# Shaping a minibinder against GrpE

The target is the nucleotide exchange factor GrpE from Bradyrhizobium.

Target sequence: MSEQESNARERGAIMTDGEDTMARLAVEYWKLLRVLERALDSVPEDRRERYASQGRYAADRLDELLRDRKMLVQSFDGMDFEVNLPVSPVNGDEFQGRTDVVVARTIEPAVIADMRPVLMGKVYLASKE

Starting binder: MTMAEFIKSLVAKLHALALEYRRKYLGSLGTEEGYQNNITMRYYIWLRQVLIKRNREAVRKRQ

Predicted structure:
């Protein structure tokens, strides 16, 4: 039991239908927040903080809703890439066996339920150089 | 339960899991199982660090 549970991180855990729906919805919600974040650069400066504040509120609401299910979403921008991270690199083939690799951008967050990665993040890698 | 209480609960459990997998790793050196135990240990350490950072930011925001 403990060996199989301890390895769930790497193979993705089996979720119930309700847990799977919540996790996938959280990923899409997170993506919309990222769209808002990028769109702020196009908002007139005198209104930018107003919309940024609304984005922060929406992000807090997401965390609150996920907490009731013992879930959280996690992004990886700027982290050193290591094999222990719950992510699937979309360009990982370019970096096999390399060190000094970072996550340049999070495409999708990981969803973690009660310490287990139930959805792996999707990331784009780059060399530190 | 509050977000801070949720995070604190996980931080304690992750510490115990990291220690468990440190012992398993040290008892399985040179094997494929040992490699996987090391990765699992490092995952728990990483997640614990992430949650500590989140809790620190949450406390700061409430001030």
């Amino acid at each position: 039991m403990s060996e199989q549970e301890s390895n769930a991180r790497e193979r993705g855990a089996i979720m119930t239908d309700g847990e799977d729906t919540m996790a996938r919805l959280a990923v899409e919600y997170w993506k919309l927040l990222r769209v808002l974040e990028r769109a702020l650069d196009s908002v007139p400066e005198d209104r930018r903080e107003r919309y940024a504040s609304q984005g922060r509120y929406a992000a807090d609401r997401l965390d609150e809703l996920l907490r009731d299910r013992k879930m959280l979403v996690q992004s990886f921008d700027g982290m050193d890439f290591e094999v222990n991270l719950p992510v699937s690199p979309v360009n990982g083939d370019e970096f096999q066996g390399r060190t000094d690799v970072v996550v340049a951008r999070t495409i999708e967050p990981a969803v973690i339920a009660d310490m287990r990665p139930v959805l792996m993040g999707k990331v784009y890698l780059a060399s530190k150089e | 339960m509050t977000m801070a209480e949720f995070i604190k609960s996980l931080v304690a459990k992750l510490h115990a899991l990291a220690l468990e997998y440190r012992r398993k790793y040290l008892g399985s050196l040179g094997t494929e199982e040992g490699y996987q135990n090391n990765i699992t240990m490092r995952y728990y350490i990483w997640l614990r660090q992430v949650l500590i950072k989140r809790n620190r930011e949450a406390v700061r925001k409430r001030q």

All structures and changes in binding described here come from computation, not from experiment.

## Around the target's M115 and its V83–P86 loop

The first mutant swaps K to E at position 13, in the binder's first helix, and predicted binding holds steady. Both side chains rest against the target's M115, although glutamate also brings its negative charge near the target's D114. That potential repulsion has no clear cost, and the starting design remains the current lead.

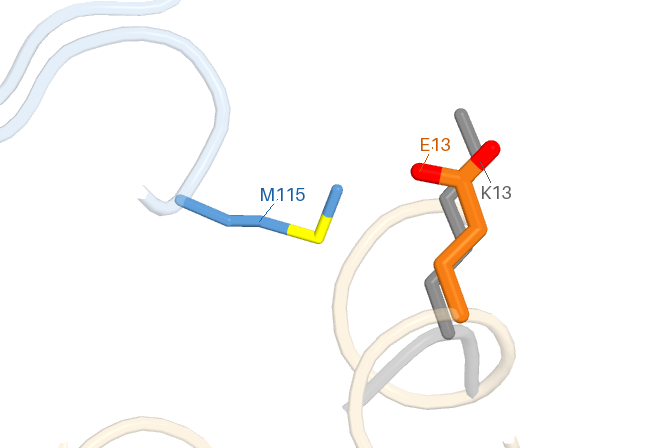
K to E at position 13 beside target M115, with the old side chain gray, the new one orange and target residues blue. Each close-up shows one of several predicted models, with close polar atoms joined by dashes; only those that persist from model to model count as bonds in the text.

In the second helix, I to V at position 39 gives neither a predicted gain nor a loss. Valine is one carbon smaller but still meets the target's V83 and N84, so the extra carbon seems dispensable. The current lead keeps isoleucine.

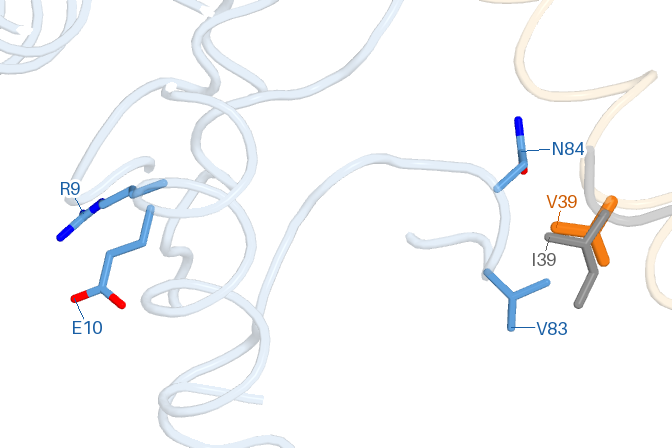
I to V at position 39, with target R9, E10, V83 and N84.

Next door, T to I at position 40 leaves the prediction about level. Threonine only grazes the target's N7, and isoleucine only grazes its A8. A more hydrophobic side chain probably has too little surface to bury here, and the swap is set aside.

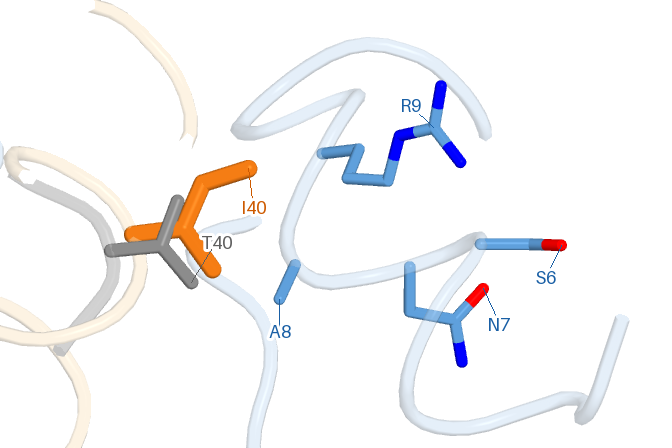
T to I at position 40, with target S6, N7, A8 and R9.

Swapping Y to W at position 43 brings a large predicted loss. The tyrosine, in the second helix, lies against the target's P86 and P117 and hydrogen bonds to the backbone of its M115. With tryptophan, the binder cannot be placed on the target with confidence. The new ring is bulkier and lacks the hydroxyl, so it likely cannot reproduce this combination of fit and hydrogen bonding.

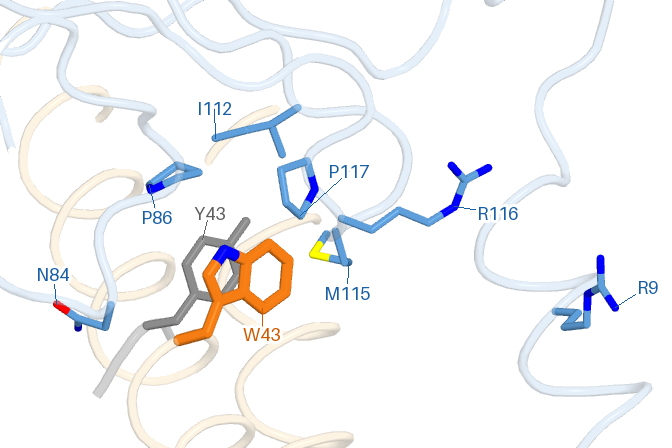
Y to W at position 43, among target residues including N84, P86, M115 and P117.

Y to S at position 44 also produces a large predicted loss. This tyrosine only brushes the target's M115, yet the serine mutant has no reliable bound arrangement. So faint a contact does not explain the result. The ring may support the binder's own fold, or serine may weaken the helix. Both tyrosines stay.

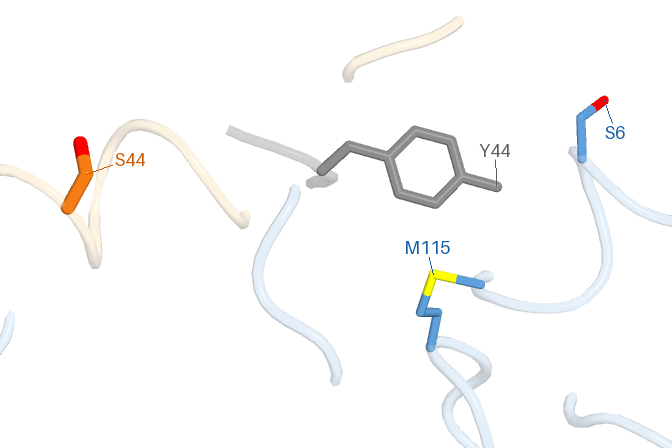
Y to S at position 44, overlaid on the current lead's pose, with target S6 and M115.

## The target's R67–L72 stretch and the surface near I112

Back in the first helix, F to W at position 6 yields a predicted gain. Phenylalanine sits against the target's R67 and K70, whose long side chains offer nonpolar surface below their charged tips. Tryptophan keeps those contacts and extends to the target's M71 and L72, suggesting that this site has room for a broader ring. The mutant becomes the current lead, and W6 is carried forward.

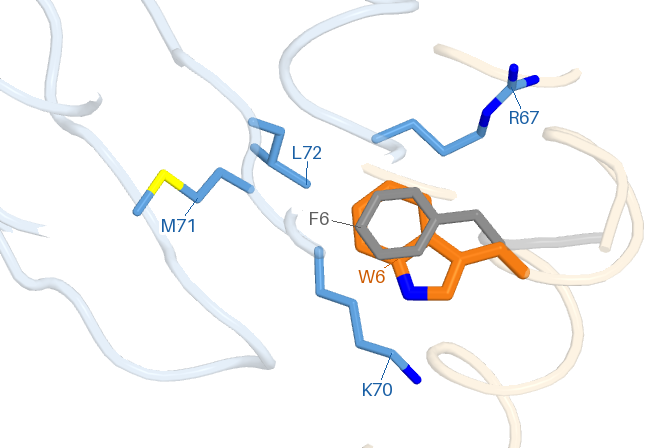
F to W at position 6, with target R67, K70, M71 and L72.

On that background, L to S at position 47 causes a large predicted loss. Leucine reaches from the second helix to the target's I112 and M115, matching one hydrophobic surface with another. Serine leaves no dependable model of the complex, plausibly because it is too small and polar to cover this patch.

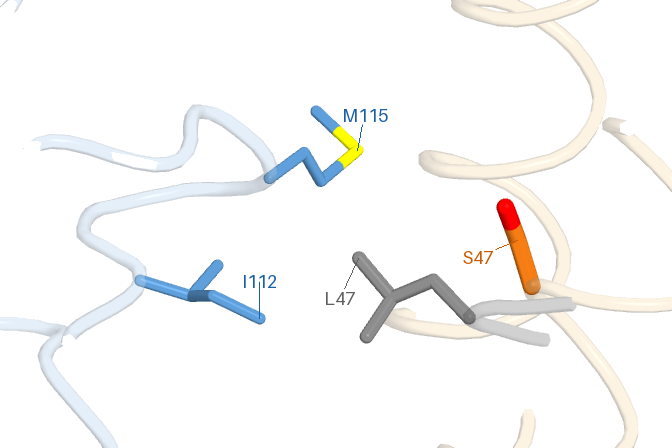
L to S at position 47, overlaid on the current lead's pose, with target I112 and M115.

The next mutant carries L to K at position 47, and the predicted loss is again large. No trustworthy placement emerges. Lysine has the length that serine lacks, but it would bring a charge toward the target's nonpolar I112 and M115. Together, the swaps suggest that this position needs hydrophobic character, and L47 stays.

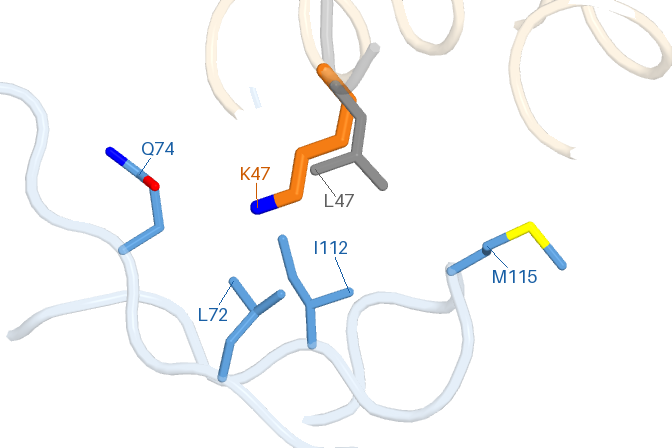
L to K at position 47, overlaid on the current lead's pose, with target L72, Q74, I112 and M115.

## The side chains facing target V83, N84 and M115

With I to L at position 39, predicted binding is essentially unchanged. Leucine branches farther from the backbone and only skims the target's V83 and N84, where isoleucine sits snugly. The binder's W6 also loses touch with the target's M71. As with valine, the exact shape at position 39 seems to matter little, and isoleucine is retained.

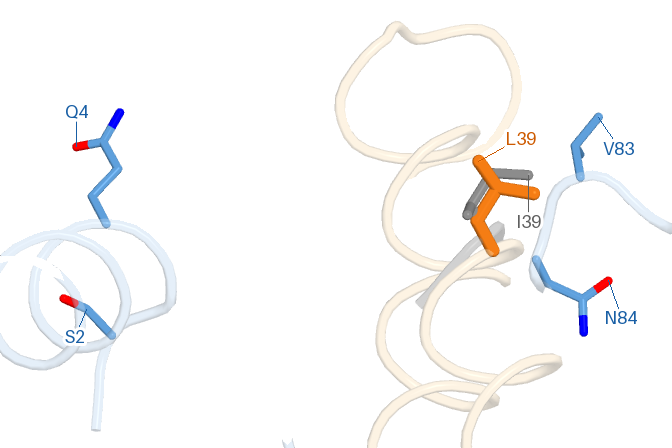
I to L at position 39, with target S2, Q4, V83 and N84.

In the first helix, L to A at position 14 gives a predicted gain. Leucine presses on the target's M115, whereas alanine hardly reaches it. The binder's Y44 now settles against M115, while its W6 loses contact with target M71 and its L47 with target I112. One reading is that the smaller side chain lets the helices fit better around M115, though alanine's preference for helices could also help. This mutant, with W6 and A14, becomes the current lead.

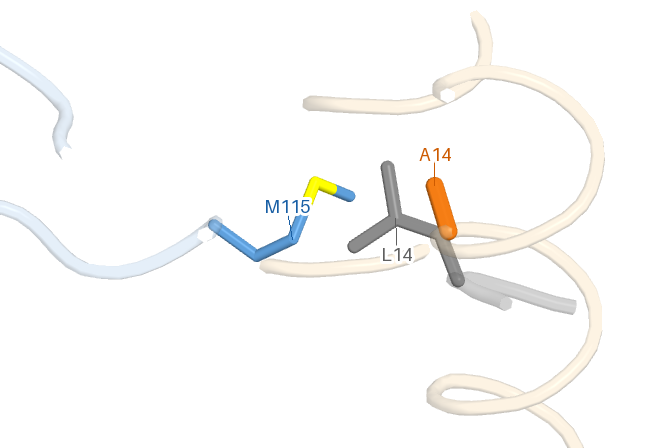
L to A at position 14, beside target M115.

K to E at position 13 returns on this new background and makes no appreciable predicted difference. Either residue lies against the target's M115. Since reversing the charge is tolerated in both settings, the contact probably relies on the carbon stem of the side chain. The current lead keeps K13.

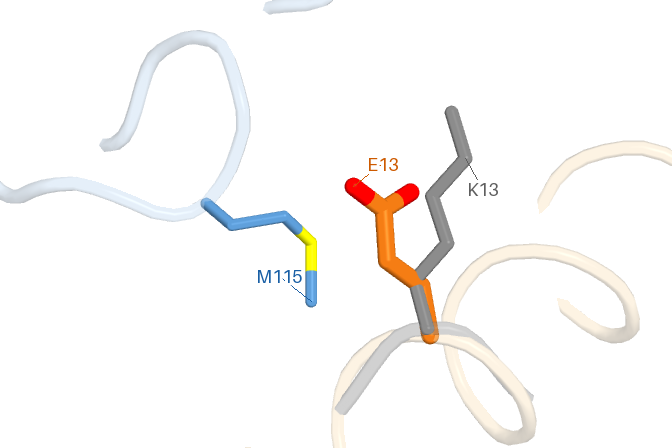
K to E at position 13 in the binder carrying W6 and A14, beside target M115.

## Along the target's D60–R67 helix

Near the start of the binder's first helix, M to F at position 3 is neutral in the prediction. Methionine lies along the target's D63, E64 and R67. Phenylalanine keeps D63 and R67 but drops E64, and the binder's R54 gains a salt bridge to target D63. The rearranged contacts bring no net advantage, so M3 remains.

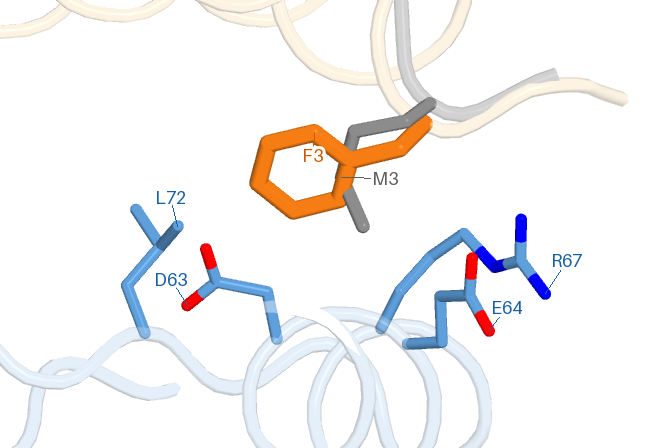
M to F at position 3, with target D63, E64, R67 and L72.

At the binder's N-terminal loop, M to S at position 1 leaves predicted binding where it is. Both residues make a backbone hydrogen bond to the target's R67. A bond made through the main chain can survive a change of side chain, which likely explains the tolerance.

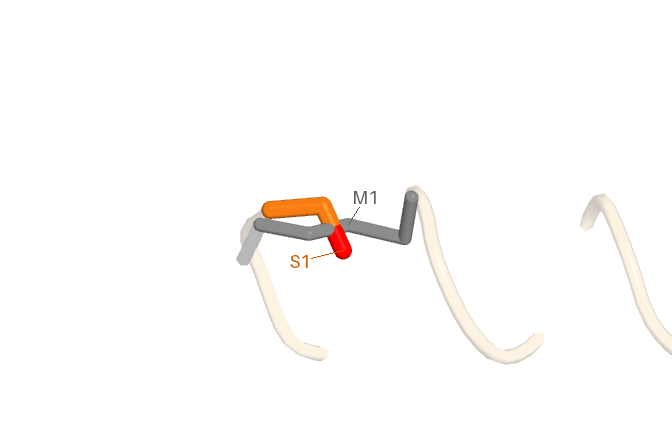
M to S at position 1, with no target residue near enough to be drawn.

M to Q at position 1 likewise shows no real predicted change. Glutamine is longer than serine and more polar than methionine, yet the same backbone bond to target R67 persists. Neither swap at this position is carried forward.

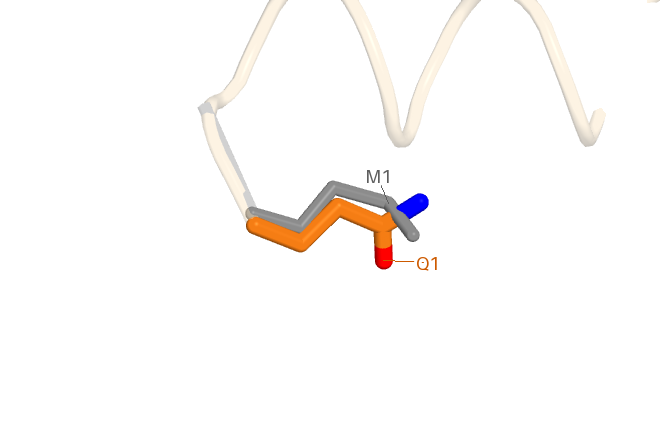
M to Q at position 1, with no target residue within drawing range.

Toward the end of the second helix, K to R at position 61 comes out even in predicted binding. Lysine and arginine each form a salt bridge with the target's D60. Either positive group appears to serve, although this comparison cannot tell us how much the bridge itself contributes. K61 is kept.

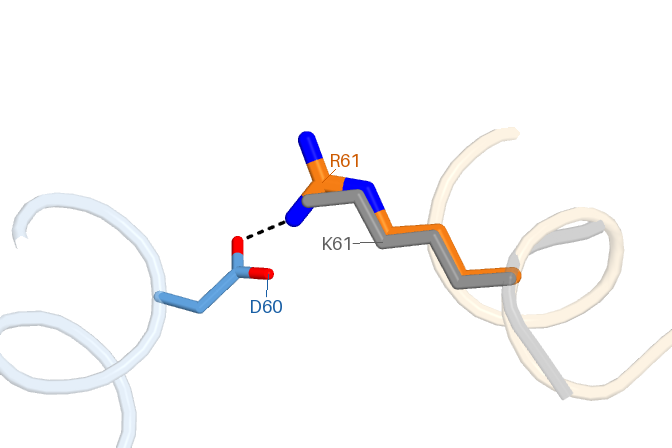
K to R at position 61, beside target D60.

## Near the target's L72 and M115

Swapping L to E at position 51, in the second helix, leads to a large predicted loss. Leucine makes only glancing contact with the target's L72 and M115, but the glutamate mutant cannot be confidently positioned. Those light contacts alone do not account for the effect. A charge may be poorly tolerated in these nonpolar surroundings, or may disturb packing between the binder's helices.

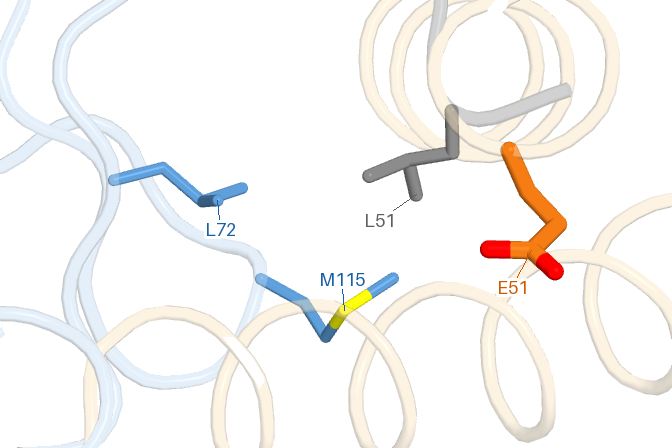
L to E at position 51, overlaid on the current lead's pose, with target L72 and M115.

A to M at position 14 results in a predicted loss. Methionine restores close contact with the target's M115, and the binder's L47 regains target I112. However, the binder's Y44 comes away from M115 and its W46 from I112. Both leucine and methionine fare worse than alanine, which suggests that bulk here competes with Y44 for the target's M115. A14 stays.

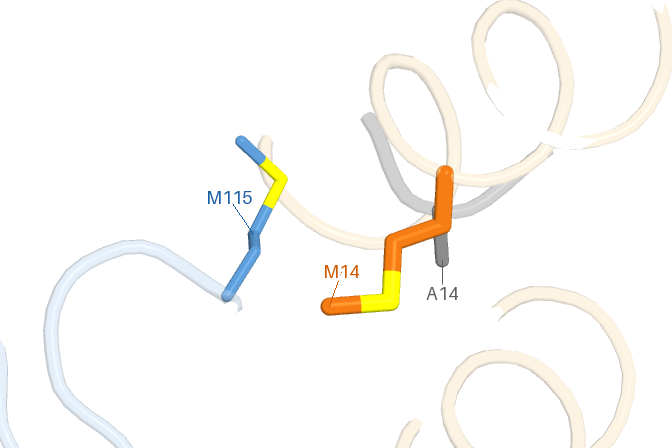
A to M at position 14, beside target M115.

For L to R at position 51, the outcome is a large predicted loss. Leucine's light touch on target L72 and M115 gives way to a complex too uncertain to interpret. Because charges of both signs fare badly, the likelier need is a nonpolar side chain, and L51 is retained.

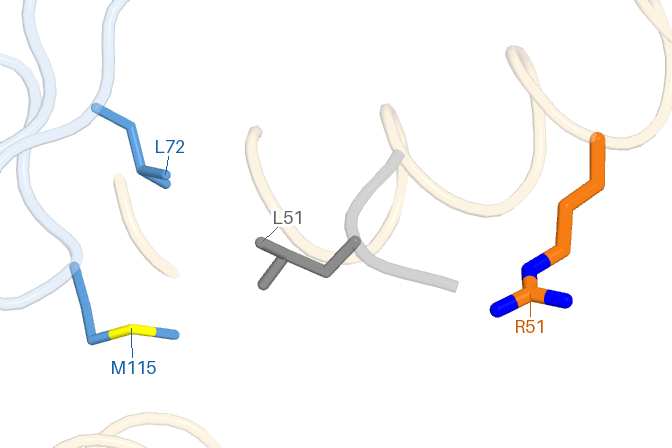
L to R at position 51, overlaid on the current lead's pose, with target L72 and M115.

## The whole interface

The best design combines F to W at position 6 with L to A at position 14. It shows a large predicted gain over the start, and its interface is modelled with confidence.

Final binder: MTMAEWIKSLVAKAHALALEYRRKYLGSLGTEEGYQNNITMRYYIWLRQVLIKRNREAVRKRQ

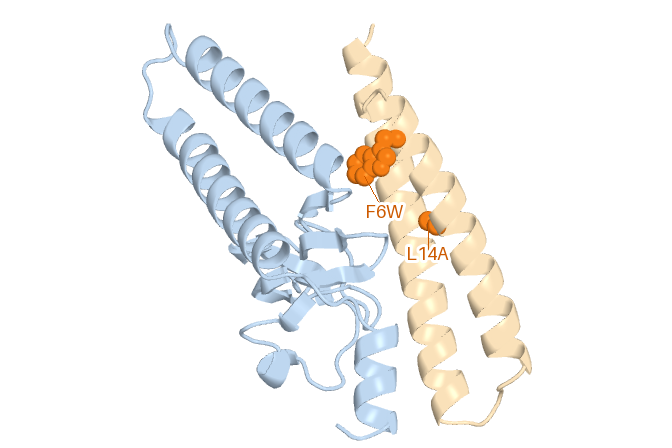
The final complex, with the target pale blue, the binder pale orange and the side chains that differ from the start as orange spheres.

The predictions favor a binder that surrounds the target's M115 with nonpolar surface without crowding it. Binder L10, K13, L17, Y44 and L47 supply that surface, with a small residue preferred at position 14. Tyrosine suits position 43, where it meets the target's P86 and P117 and bonds to the M115 backbone. A broad tryptophan ring suits position 6, against target R67, K70 and L72.

In the model, binder W46 also covers target Q74, F76, M79, L85, P86 and I112, and binder V50 meets Q74. The binder's R42 pairs with target E82, and its R54 hydrogen bonds to target V73 and Q74. These positions are never swapped, so their importance is inferred from contacts alone.

Binder positions 1, 3, 13, 39, 40 and 61 tolerate the swaps tried. The predictions argue against tryptophan at 43, serine at 44 or 47, lysine at 47, either charge at 51 and a bulky side chain at 14.